The binder covers a patch of an RNA-binding S4 domain protein from Bacillaceae where a short loop, flanked by helices, lies beside a further helix bearing both hydrophobic and acidic side chains. All structures and binding changes described here are a computational model's predictions, not observations.

Target sequence: MSIFQHFREEERPFVEQVLSWKEEVSVMHQERRTDFLDPREQDIVRLIIGNDDELSYQFFGGADDSERKRAYLCPSYLVIEQSDFNLAYFSINYPAKFITLTHSDVLGSLMNIGLKREKFGDIMITQDDIQLVVASEIADFVKMNVEKIGKASIDLVPISLEQLKTPEEKWTEEGTTVSSMRLDVILSEIYNLSRAKVKPYIERGFVKVNWRVTDHVDFLVKEGDYISVRGHGRSKVLEQLGRTKKDKIRIRYARLL

Starting binder, a 93-residue minibinder: MRYSDDDLEDLLREMERLSREHGFDARDLRRRARSAEERRDARIYDGFLYFVKNNYDISDAIRLFLSFPDDVQERLIELFARAYRQARRERRR

The target's loop runs from Gly114 to Lys116, and the neighboring helix presents Glu137, Ile138, Asp140, Phe141, Met144 and Asn145. The binder meets them with its third and fourth helices and the loop that follows. Each candidate is made from the best design so far and compared with it.

The first candidate changes serine 67 to isoleucine, at the end of the binder's fourth helix, and it ranks worse. Ser67 rests against the target's Lys119 and forms a backbone-to-backbone hydrogen bond with Lys116. Isoleucine extends the packing to the target's Glu137 and Ile138, but that bond disappears, as does the one from the binder's Leu66 backbone to Lys116.

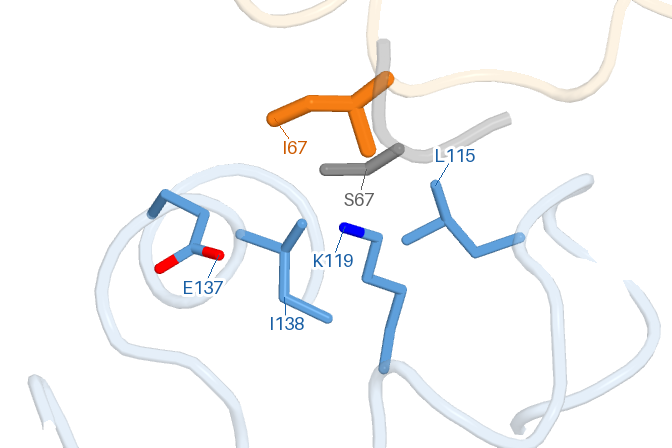
Serine 67 to isoleucine, with the old side chain in gray, the new one in orange, and the target's Leu115, Lys119, Glu137 and Ile138 in blue. Throughout, dashed lines are the polar contacts of just the one model drawn; some don't hold up in repeat predictions, and the text doesn't count them.

Changing serine 67 to glutamine is disfavored by the calculation. Glutamine hydrogen-bonds to the target's Lys119 and reaches Glu137 and Ile138, while the binder's Gly47 and Asn54 gain contacts with the target's Asn145 and Met144, respectively. Yet the same bonds to Lys116 are lost. A larger residue here, polar or not, seems to push the binder's backbone off the target loop, so serine stays.

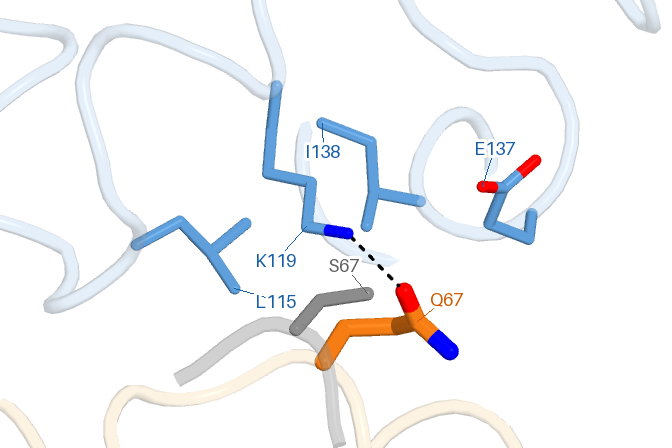
Serine 67 to glutamine, beside the target's Leu115, Lys119, Glu137 and Ile138.

Editing isoleucine 44 to valine, in the third helix, leaves predicted affinity about the same. Isoleucine lies against the target's Gly114, whereas the shorter valine only grazes Ile113 and Gly114. That bit of packing apparently matters little, and the edit is not kept.

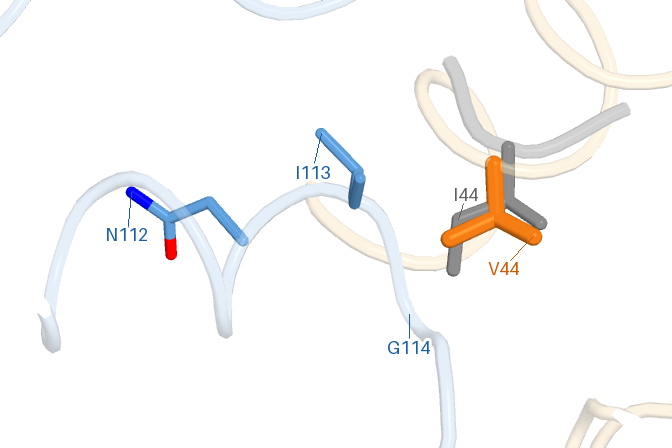
Isoleucine 44 to valine, near the target's Asn112, Ile113 and Gly114.

With aspartate 57 to serine, in the loop between the third and fourth helices, predicted affinity rises. Neither residue holds a steady contact with the target, so the contacts offer no explanation. Removing a negative charge might ease the approach to the target's acidic helix. This becomes the best design so far.

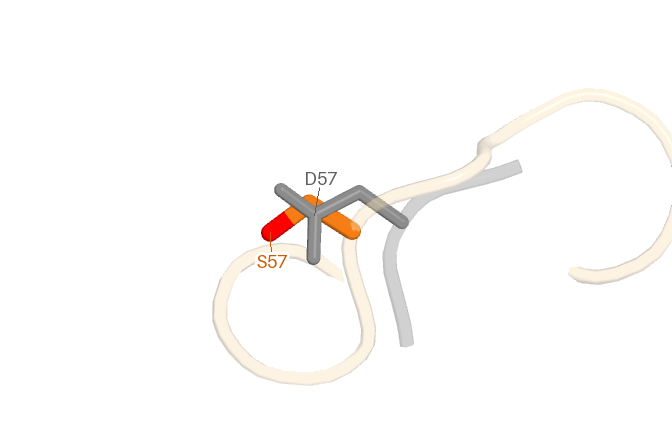
Aspartate 57 to serine, with no target residue close enough to draw.

Proline 69 to glutamate, in the loop after the fourth helix, is computed to be favorable. Glutamate keeps proline's packing against the target's Lys116 and adds a backbone-to-backbone hydrogen bond with Gly114. The binder's Asp70 also gains a salt bridge to Lys116. Proline has no backbone NH to donate, so replacing it plausibly lets the two loops pair more fully. The edit is carried forward.

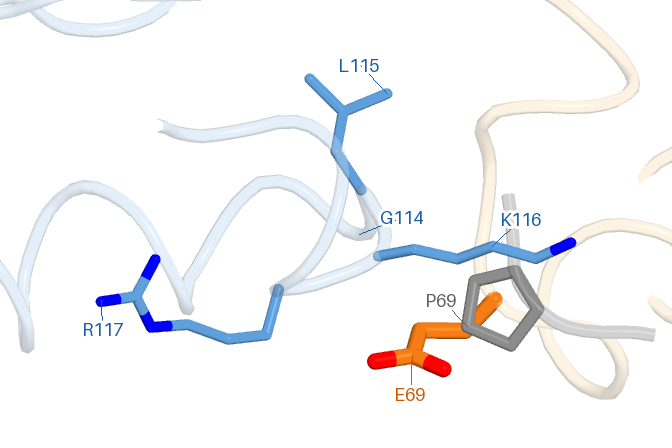
Proline 69 to glutamate, with the target's Gly114, Leu115, Lys116 and Arg117.

The next candidate takes leucine 66 to phenylalanine, in the fourth helix, and ranks lower. Both residues bond to the target's Lys116 through their backbone, so the contacts do not account for the drop. The ring may fit less well within the binder itself. Leucine is retained.

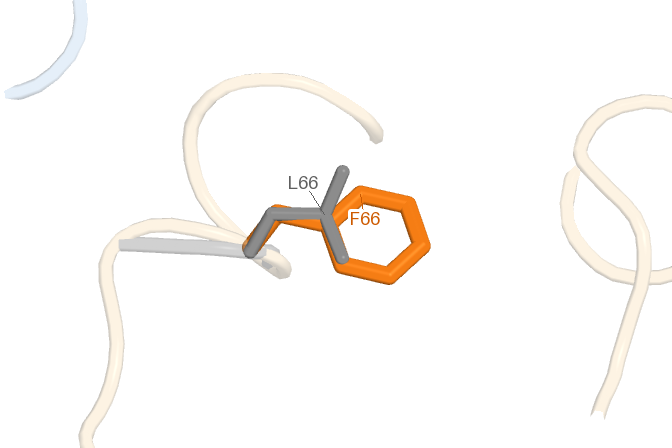
Leucine 66 to phenylalanine, with no target residue near enough to be shown.

For glycine 47 to leucine, in the third helix, predicted affinity falls. Glycine just brushes the target's Phe141 and Asn145, while leucine presses on Asn145. A bulky hydrocarbon is a poor partner for that polar amide and may hold the helices apart. Glycine remains.

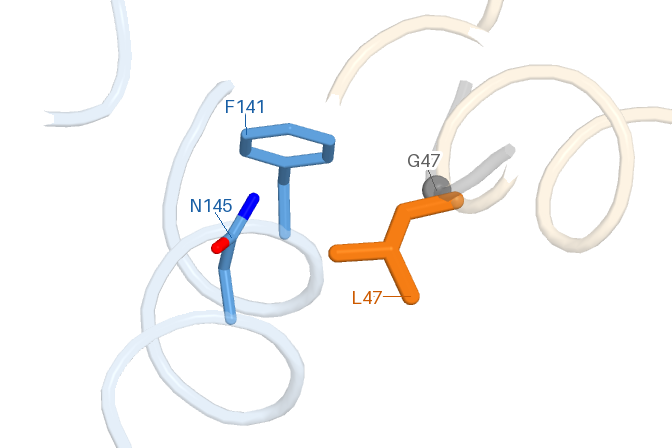
Glycine 47 to leucine, facing the target's Phe141 and Asn145.

One candidate combines aspartate 5 to tyrosine and glutamate 9 to arginine, in the first helix, with tyrosine 50 to arginine, in the third. It is favored by the calculation. Positions 5 and 9 have no lasting target contact before or after, and Arg50 lies against the target's Met144 as tyrosine did. Together the edits make the binder less negative, which may suit the acidic helix, but no single one can be credited. All three join the best design so far.

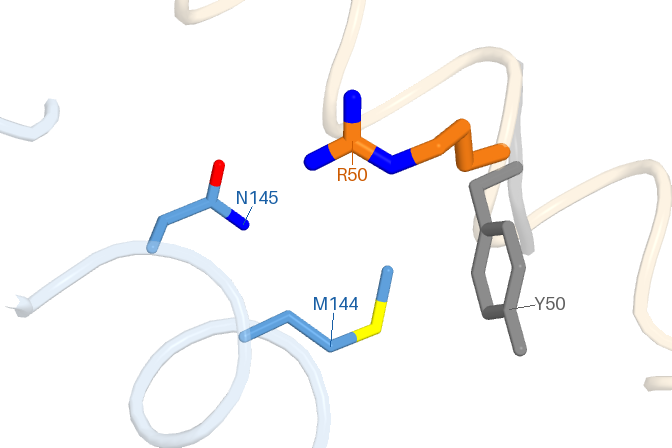
Tyrosine 50 to arginine, beside the target's Met144 and Asn145.

Alanine 83 to glycine, in the fifth helix, ranks about the same. Neither residue engages the target. A hydrogen bond appears between the binder's Arg50 and the target's Asn145, but it brings no evident benefit, and alanine is kept.

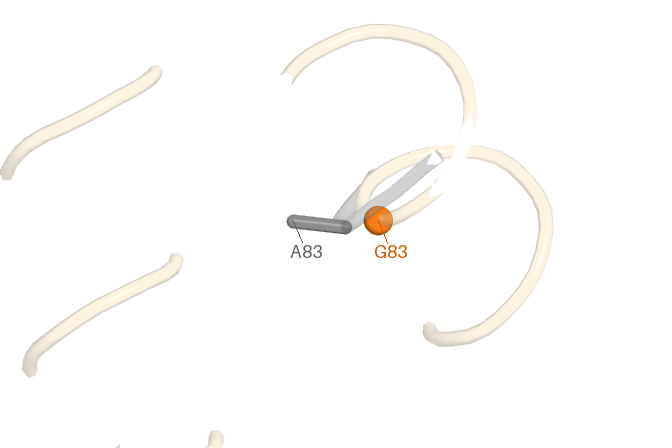
Alanine 83 to glycine, with no target residue within drawing range.

Isoleucine 44 to leucine, arginine 63 to phenylalanine and leucine 64 to alanine, made together across the third and fourth helices, rank far worse. In the best design so far, Ile44 packs against the target's Ile113, Arg63 against Glu137, and Leu64 against Ile138 and Phe141. Afterward, Leu44 only skims Ile113, Phe63 skims Glu137, and Ala64 makes glancing contact with Leu115 and Glu137. Losing both a hydrophobic anchor and a positive charge beside Glu137 could explain the drop, though the effects cannot be separated. None is kept.

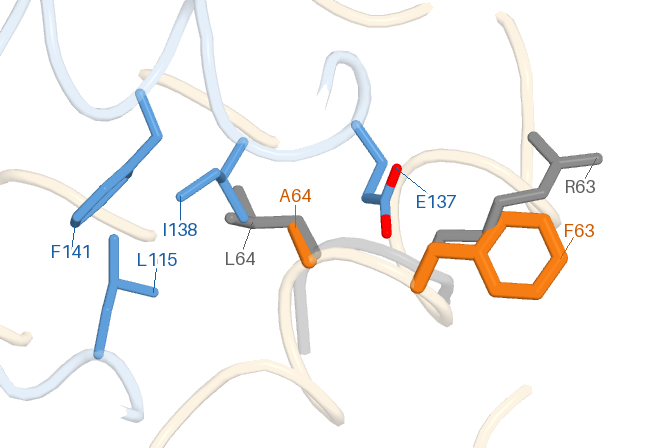
Leucine 64 to alanine and arginine 63 to phenylalanine, with the target's Leu115, Glu137, Ile138 and Phe141.

Leucine 64 to lysine, on its own, is computed to be strongly unfavorable. Leucine sits against the target's Ile138 and Phe141, but with lysine the model cannot place the binder reliably, so the new contacts are unknown. Burying a charge on this hydrophobic patch is probably costly. Leucine stays.

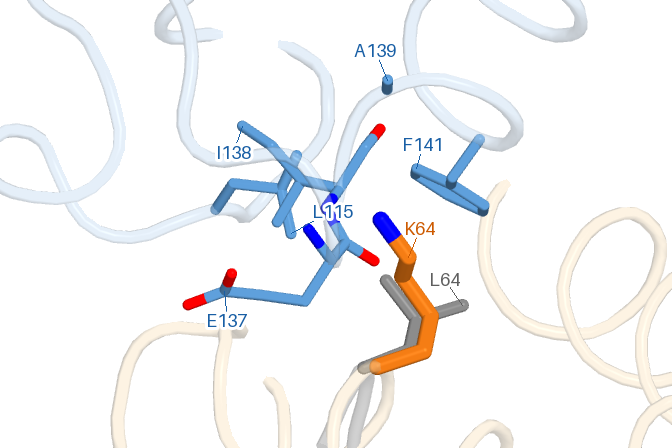
Leucine 64 to lysine, laid onto the earlier design's pose, with the target's Leu115, Glu137, Ile138, Ala139 and Phe141.

Another candidate pairs arginine 43 to alanine and phenylalanine 48 to histidine, both in the third helix, with glutamate 69 to tyrosine in the loop. It ranks lower. Position 43 loses its faint contact with the target's Asn145, and His48 grazes Phe141 as phenylalanine did. Tyr69 keeps the backbone bond with Gly114 and the packing on Lys116, adding contact with Leu115 and a hydrogen bond to the Arg117 backbone. The loss of an acid near Lys116, or a more polar residue near Phe141, might outweigh those gains, but the cause is not isolated. These edits are dropped.

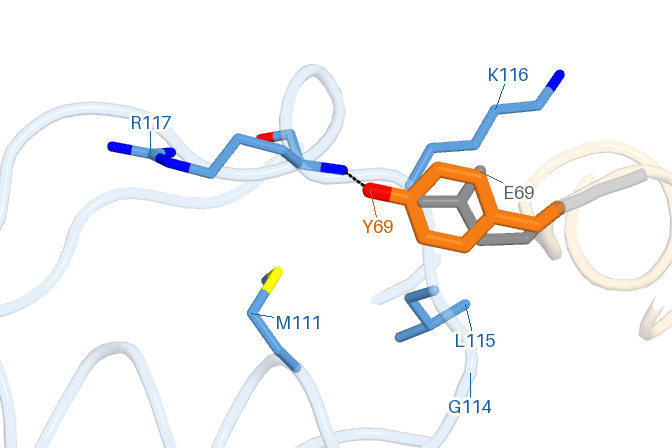
Glutamate 69 to tyrosine, with the target's Met111, Gly114, Leu115, Lys116 and Arg117.

Changing leucine 18 to phenylalanine, in the first helix, makes no clear difference to the ranking. Neither side chain has a steady contact with the target, and leucine is left in place.

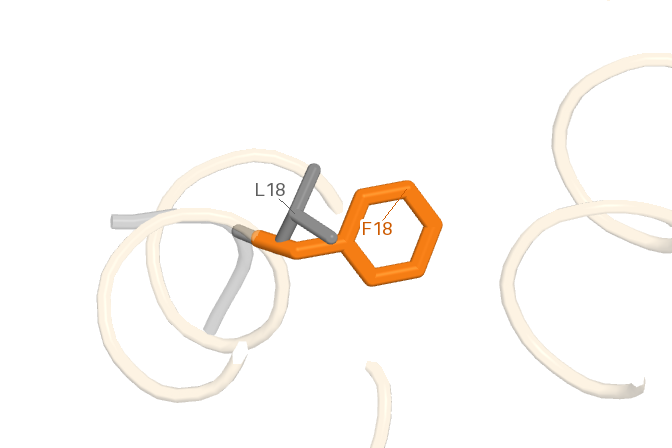
Leucine 18 to phenylalanine, with no target residue nearby to draw.

With methionine 1 to arginine at the N-terminus, lysine 53 to arginine in the third helix and arginine 75 to glutamine in the fifth, predicted affinity is essentially unchanged. None of these positions keeps up a contact with the target in either form, and the edits are not adopted.

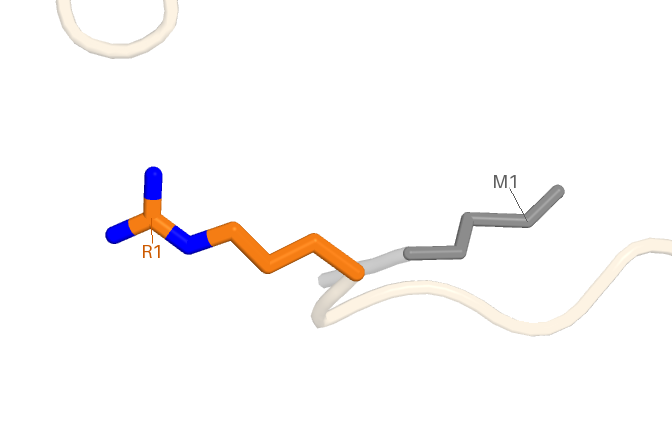
Methionine 1 to arginine, with no target residue close enough to appear.

The best design overall carries Tyr5, Arg9, Arg50, Ser57 and Glu69. It ranks far better than the start, and its interface is predicted with confidence.

Final sequence: MRYSYDDLRDLLREMERLSREHGFDARDLRRRARSAEERRDARIYDGFLRFVKNNYSISDAIRLFLSFEDDVQERLIELFARAYRQARRERRR

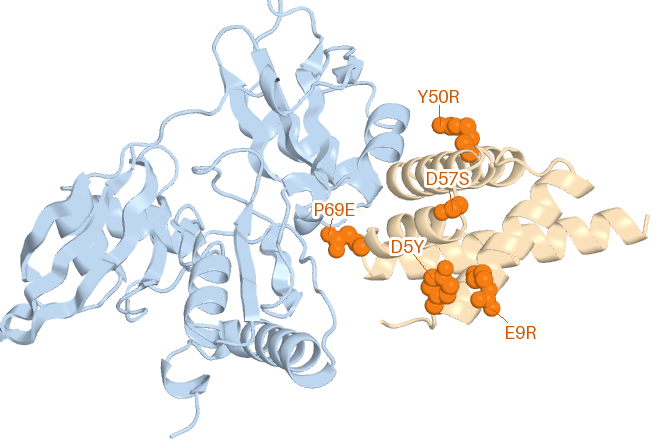
The final complex, with the target in pale blue, the binder in pale orange and the side chains that differ from the start as orange spheres.

Against this target, the predictions favor a binder that combines hydrophobic packing with backbone hydrogen bonds. The binder's Leu64 covers the target's Ile138 and Phe141, while its Phe68 covers Gly114, Leu115 and Phe141. Binder positions 66, 67 and 69 bond to the target loop through their backbones, doing best with leucine at 66, a small serine at 67 and glutamate in place of proline at 69. Around this core, the binder's Ile44 meets the target's Ile113, Arg50 meets Met144, Tyr56 hydrogen-bonds to Asp140 and Arg63 lies against Glu137. Removing acidic residues away from the interface may also help.

The predictions disfavor a charged lysine at 64, larger side chains at 47 and 67, and phenylalanine at 66. Extra side-chain contacts do not appear to make up for lost backbone bonds to the target's Lys116.